# A two-helix minibinder against an Alteromonadaceae DUF2753 protein

The target is a DUF2753 domain-containing protein from Alteromonadaceae, possibly represented here by one domain. Its site is a mostly helical surface mixing aromatic, aliphatic and charged side chains.

Target sequence: MRNSLLCPVYRKWLQLHPEQARIKRQTLKAEALQLRRKGQISRARKLYTQAWEIAHSILLSLRAPENQSALYHQDLVSYAATAMAVNHCSEDQTELRQYVLTDTQHQLNALMPMYASEPSLLFTIQQLKEWLGYAEVLPTSAHLH

Starting binder, 63 residues: MSDEDLEFELKLLKKFYDKLKSNPEKNFSVKFLLKEIEEFIEVKISEAKTKKQKEIVKKVLGK

Predicted complex (target, then binder):
Amino acid sequence: MRNSLLCPVYRKWLQLHPEQARIKRQTLKAEALQLRRKGQISRARKLYTQAWEIAHSILLSLRAPENQSALYHQDLVSYAATAMAVNHCSEDQTELRQYVLTDTQHQLNALMPMYASEPSLLFTIQQLKEWLGYAEVLPTSAHLH
Amino acid sequence: MSDEDLEFELKLLKKFYDKLKSNPEKNFSVKFLLKEIEEFIEVKISEAKTKKQKEIVKKVLGK
């Protein structure tokens, strides 16, 4: 996590308190969206990055009983969605954009074995990886060599 | 972002969205993804400022 905006102690606390982490994730997403719509892209990016880190911590939390399946779908989707938002708000920061997209795909791959018996969650993960792959559209300036 | 990159991105997103929406056995499992893609598209529409960008949005998204 080279460019983490959250200190390690807070990230661990979020992992242990996923209900509070979900509230903060949604608050940051909403604030970032408002800033983005106002054209304050750099500020929006910082909030989306924090939401992305929180979304990852939620995915690392201890899972509750299966009767919360919709919540887990939302957690997975939010993780990919915040990564996409960071990517879209980071046109001037190629390394951050590349790191966020690559790391998110790696983390989703690492999570798949945990969901081996849950086909709907595996399907969601596969769709999220496909969506993230679209964000890797190369600039037309790519070299042929 | 160039106009060509905008058109390409919107075409891919629309194709992906339509594929997800057409899969009735998986509609519940991807409903949150569909909502996030809708929001992403809405933001892209609001960020289209030039006349050419607005034409691209209308062409690709049928607005």

All structures and outcomes here are a model's predictions, and none was measured in a laboratory. Mutations always refer to the binder, and each mutant was compared with its parent, the best design up to that point.

## Helix 1 and the C-terminal part of helix 2

L13W+L20E+V30I+E47Q ranked far below the starting design. The new tryptophan in helix 1 packed on target M84 and W131, but Q47 in helix 2 gave up a salt bridge to target R36. Binder E20 hydrogen-bonded to target Q127 while sitting near target E130, so charge repulsion may have added to the cost.

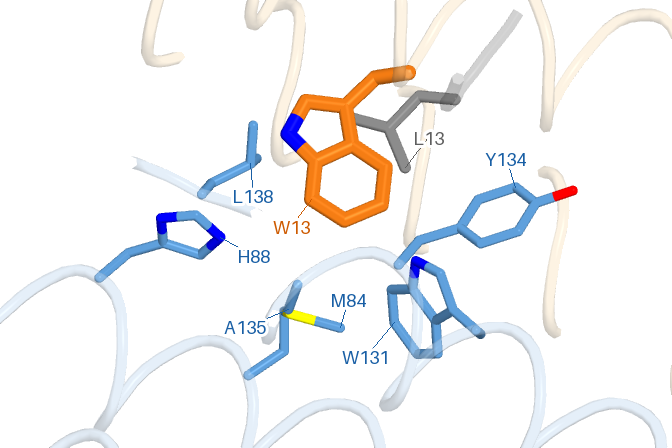
L13W beside target M84, H88 and W131, with the old side chain in gray, the new one in orange and target residues in blue. Throughout, dashed lines are the polar contacts of just the one model drawn; a bond that most other predictions lack is treated as absent in the text.

L12V+K15R+K44Y was more likely to bind, by the model, and became the parent. Binder V12 kept the packing on target Y134, and R15 made no steady contact. Binder Y44 rested on target H88, which the lysine had only grazed, making this pairing of rings a plausible source of the gain.

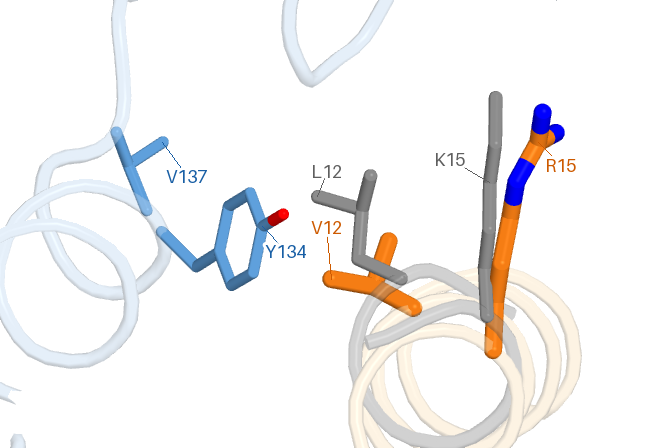
L12V and K15R with target Y134 and V137.

K19Y+I37V ranked far lower, and the model could not place it confidently. The parent's K19 had formed a salt bridge with target E130, and its I37 had packed on target W131. Losing the charge or shortening the hydrophobic side chain could each have mattered.

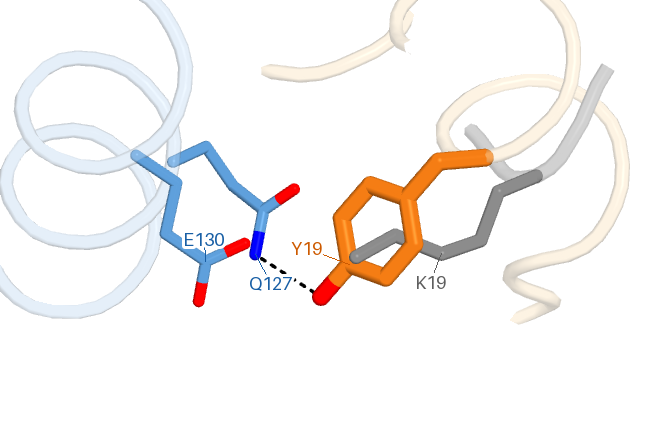
K19Y near target Q127 and E130.

With K19R+L20M+L33F+E47L, predicted binding became much less likely. Binder R19 and M20 preserved their predecessors' contacts, but L47 could not pair with target R36. Binder F33 kept target L128 while losing V77 and W131, and binder K26 and V30 came off target F123, suggesting poorer seating around the start of helix 2.

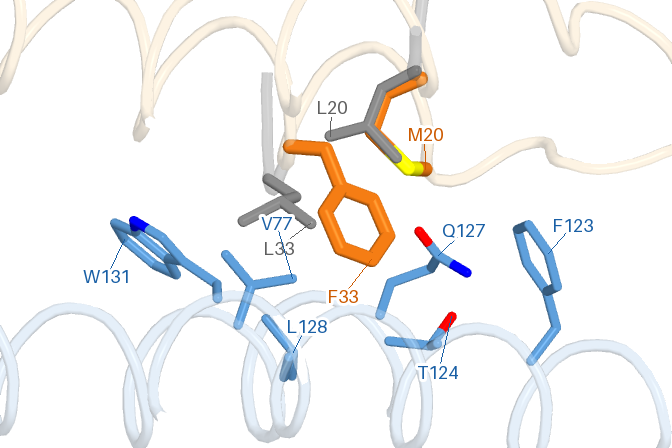
L33F and L20M with target V77, Q127, L128 and W131.

V43L+S46E ranked higher and was carried forward. The longer leucine reached target L33 as well as R36. Binder E46 formed a salt bridge with target R37, as did the existing E42, so acidic side chains appeared to suit this basic edge.

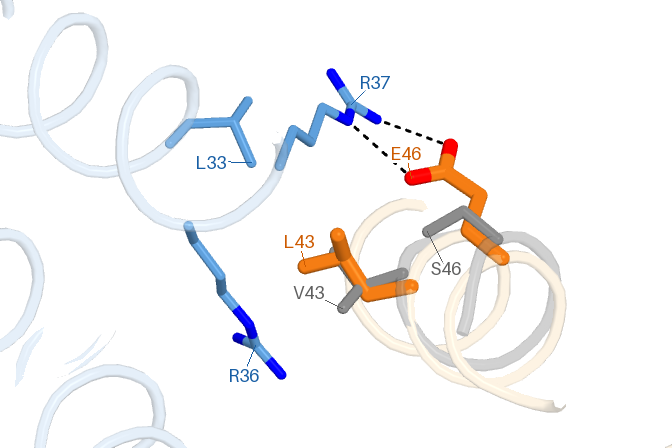
V43L and S46E with target L33, R36 and R37.

## The surface around target W131 and Y134

F16M+L20T+E47Y fell far below the new parent. Binder F16 had spanned target Q127, E130, W131 and Y134, whereas the narrower methionine reached only the aromatic residues. Binder T20 left target Q127 and Y47 lost the bridge to target R36, so the blame may be shared.

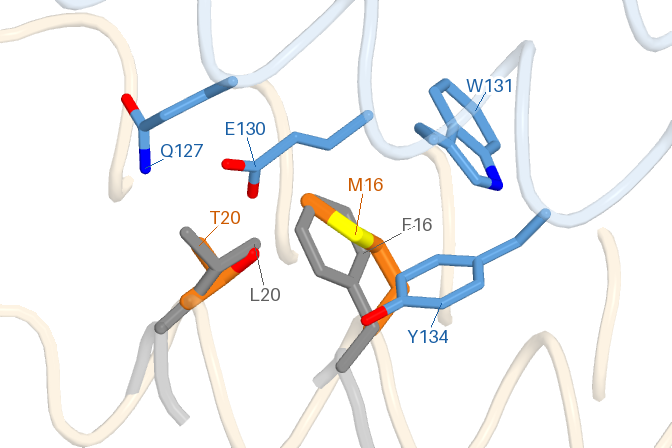
F16M and L20T with target Q127, E130, W131 and Y134.

F8Y+F16M+Y17H+N27S also ranked much lower. Binder Y8 gained hydrogen bonds to the target backbone at Y134 and V137, while H17 and S27 contributed little contact. Binder M16 lost target E130, and L20 lost target Q127. The new peripheral contacts apparently could not offset thinner central packing.

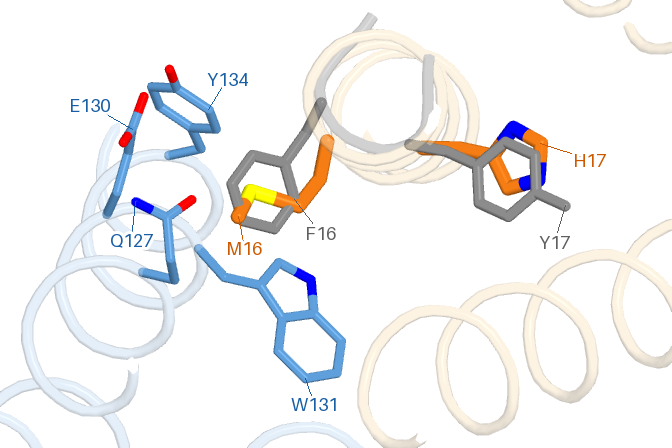
F16M and Y17H with target Q127, E130, W131 and Y134.

The model rated F16V+S29L+F32Q+E46D much less likely to bind and found no reliable placement for it. It removed the ring at binder position 16 and that of F32, which had covered target H73, Q74 and V77. Leucine may also have crowded target H73, though that remained conjecture.

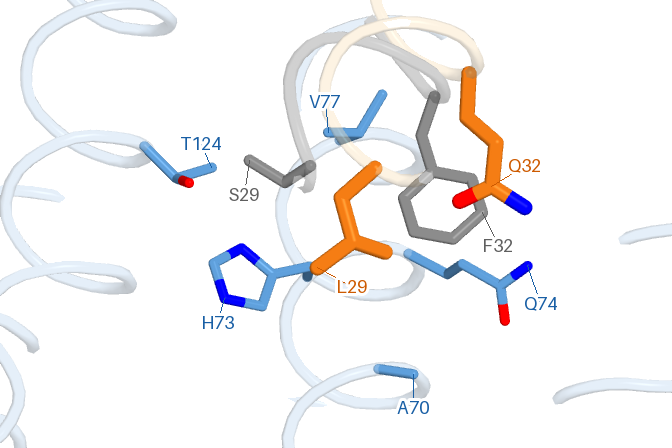
S29L and F32Q, laid onto the parent's pose, with target A70, H73, Q74 and V77.

E4R+F16R+Y44N+E46R ranked far lower, again without a trustworthy pose. The parent's F16 and Y44 had both packed on target rings, and its E46 had paired with target R37. Removing those aromatics and reversing that charge probably both hurt.

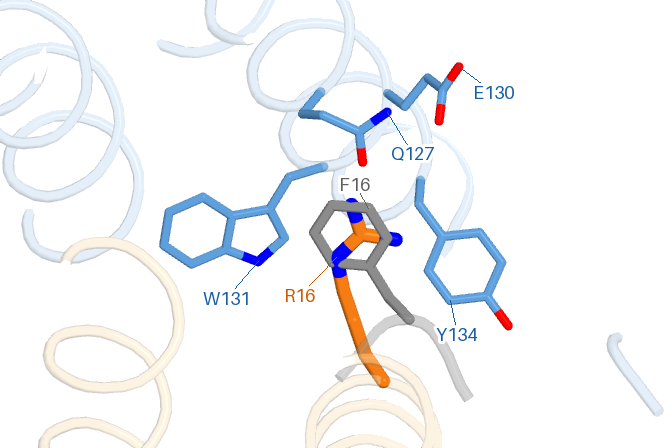
F16R with target Q127, E130, W131 and Y134.

I37L+Y44K+E46S dropped far down the ranking. Binder L37 still packed on target W131, but the reversions at 44 and 46 gave up packing on target H88 and a bridge to target R37. This supported the value of those contacts, although a cost from the differently branched leucine could not be excluded.

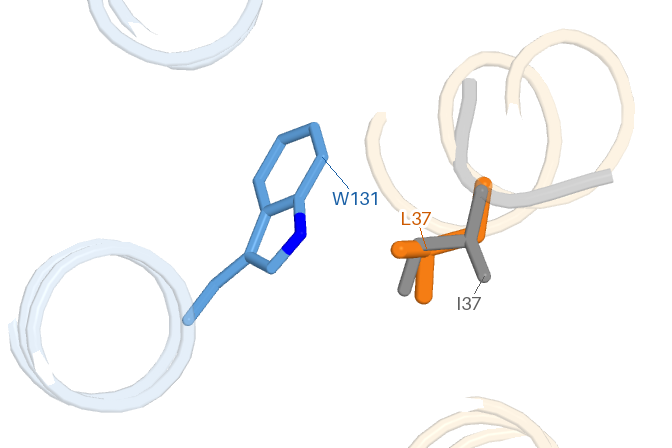
I37L beside target W131.

For F8Y+L13A+N27R+F28L, binding was much less likely, by the model. Binder Y8 again hydrogen-bonded to the target backbone, while A13 and R27 made no steady contact. Binder L28 lost the phenylalanine's packing on target A70 and H73, perhaps loosening the start of helix 2.

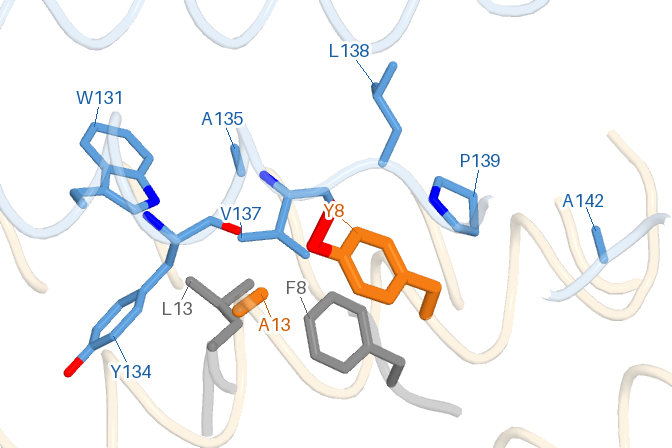
F8Y and L13A with target W131, Y134, V137 and P139.

F16L+L33V+L43N ranked much lower, and the binder shifted on the target. Binder L16 lost target E130 and Y134, and V33 moved from target L128 and W131 toward H73 and Q74. Binder N43 traded packing for a hydrogen bond to target R37. The smaller central side chains seemed unable to hold the original position.

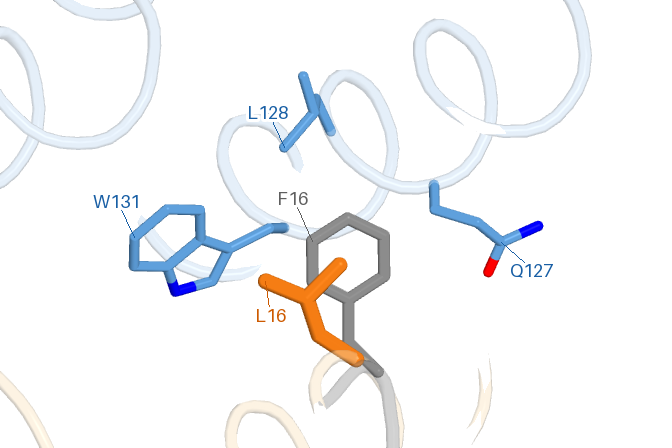
F16L with target Q127, L128 and W131, the old binder laid onto the new pose.

## The patch around target M84 and H88

F16Y+F40Y was far less likely to bind in the prediction. Both rings kept most or all of their packing and gained hydrogen bonds to the target backbone, Y16 at Q127 and Y40 at A81 and A85. Binder E42 lost its bridge to target R37, but the contacts hardly explained so large a fall. Burying polar hydroxyls may have cost more than their bonds returned.

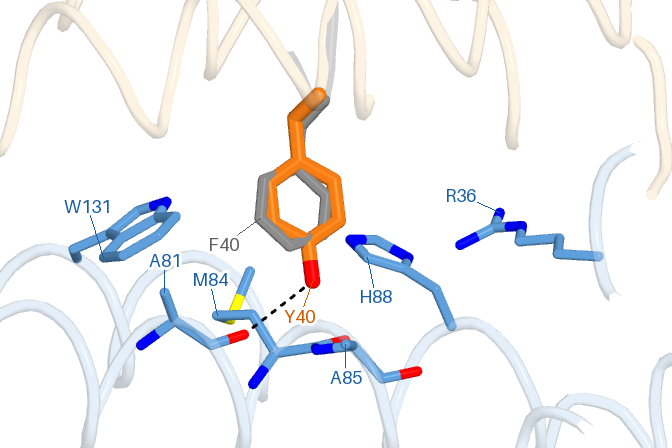
F40Y with target A81, M84, A85, H88 and W131.

N27S+F40E ranked far beneath the parent. Binder position 27 only brushed target S120 before and after. Binder E40 bridged to target R36 but abandoned M84, A85, H88 and W131, and binder Y44 also came off target H88. A salt bridge was probably poor compensation for uncovering this largely nonpolar patch.

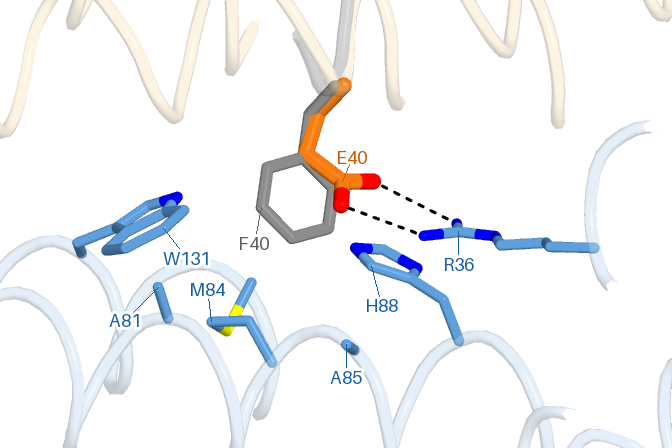
F40E with target R36, M84, A85, H88 and W131.

F8Y+K26R+F40Y+E47H ranked lower. Binder Y8 had no steady contact, and R26 stayed on target F123. Binder Y40 again offered its hydroxyl to the target backbone, while H47 lost the bridge to target R36. Either of these last changes could have accounted for the decline.

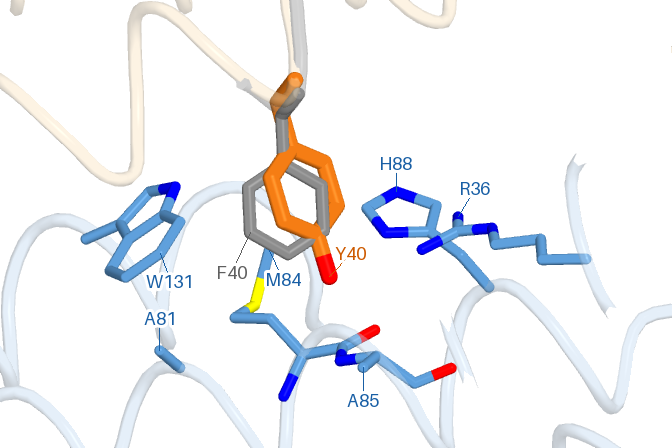
F40Y with target M84, A85, H88 and W131.

## The N-terminal parts of both helices

D5S+S29G+V30I+L33F ranked higher and replaced the parent. Binder S5 hydrogen-bonded to target E91, which an aspartate would tend to repel, and binder S2 joined it. Binder G29 made a backbone hydrogen bond to target H73, I30 packed on target F123, and F33 covered target V77, Q127, L128 and W131. V30I and L33F had each appeared in a much poorer mutant, so their value may depend on context. Glycine could have made room for them.

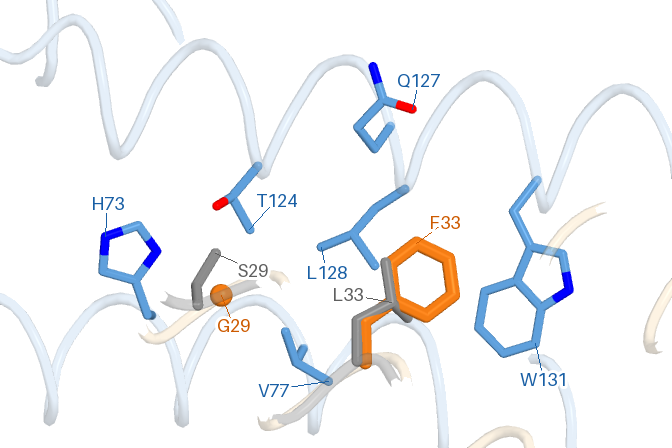
L33F and S29G with target H73, V77, Q127, L128 and W131.

L13Y+E39N was much less likely to bind, by the model. Binder Y13 added packing on target M84 and W131 and a hydrogen bond to H88, but binder S2 and S5 lost their side-chain bonds to target E91. Binder N39 left target L33. The bulky ring may have nudged helix 1 out of place.

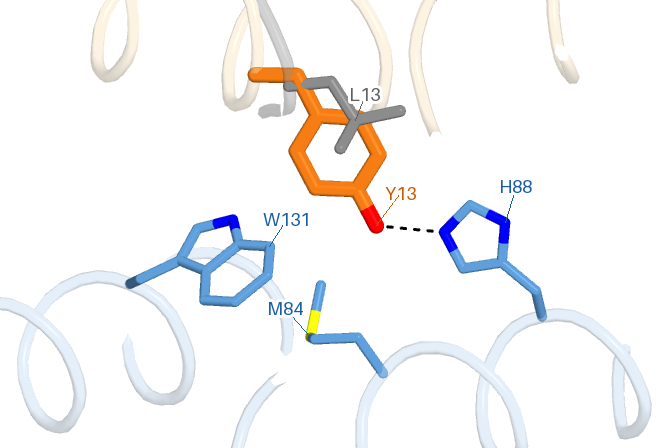
L13Y with target M84, H88 and W131.

E4H+E9D+F32T ranked about level with the parent, which was retained. Binder position 4 had little contact either way. The shorter D9 lost hydrogen bonds to target N87 and H88 and a salt bridge to R97, and T32 kept only target V77. Binder F28 moved from target H73 onto Q74, but the contacts did not explain why the losses cost so little.

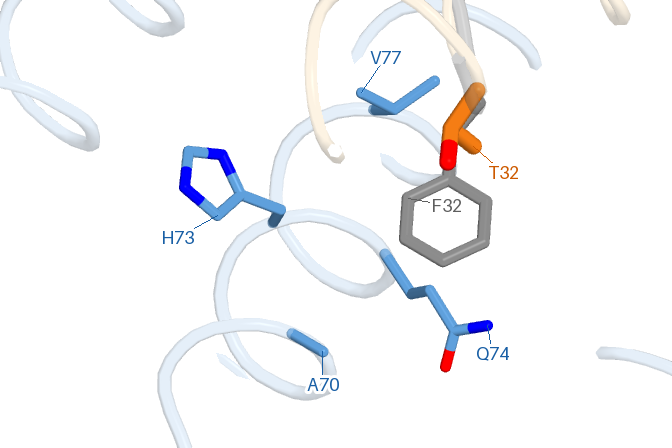
F32T with target A70, H73, Q74 and V77.

## The whole interface

The best design was the start plus D5S+L12V+K15R+S29G+V30I+L33F+V43L+K44Y+S46E. It ranked far above the start, and its predicted interface was confident.

Final binder: MSDESLEFELKVLKRFYDKLKSNPEKNFGIKFFLKEIEEFIELYIEEAKTKKQKEIVKKVLGK

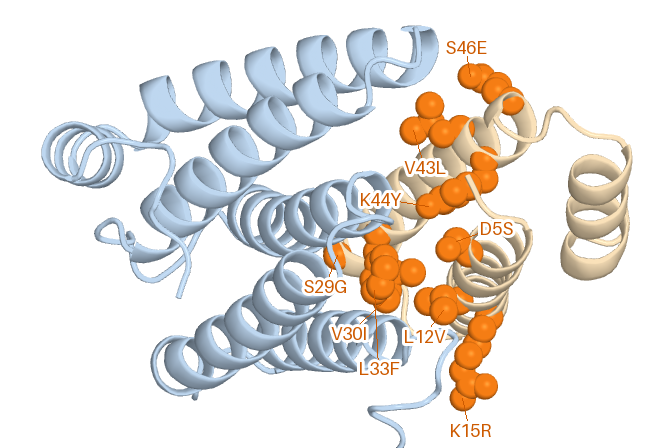
The final complex, with the target in pale blue, the binder in pale orange and side chains that differ from the start as orange spheres.

Mutations always came in groups, so preferences at single positions remain inferences. The predictions favored a nonpolar core around target W131, with phenylalanine at binder positions 16 and 40 and a large hydrophobic residue at 33. Phenylalanine suited position 33 in combination with binder G29 and I30. Binder F28 also looked worth keeping against target A70 and H73, whereas F32 could give way to threonine in at least one setting.

Around that core, the model favored binder Y44 on target H88, L43 on target L33 and R36, and serine at position 5 beside target E91. It also favored complementary charges, with binder E46 and E47 facing target R37 and R36, and binder K19 facing target E130.

The predictions argued against shrinking, charging or hydroxylating binder F16 or F40, against removing the acids at 46 and 47, and against placing an acid at 20. Every mutant that altered binder L13 or I37 also ranked far lower. Extra hydrogen bonds did not by themselves make binding more likely in the model, which preferred designs that kept the core packed while adding matched contacts at the edges.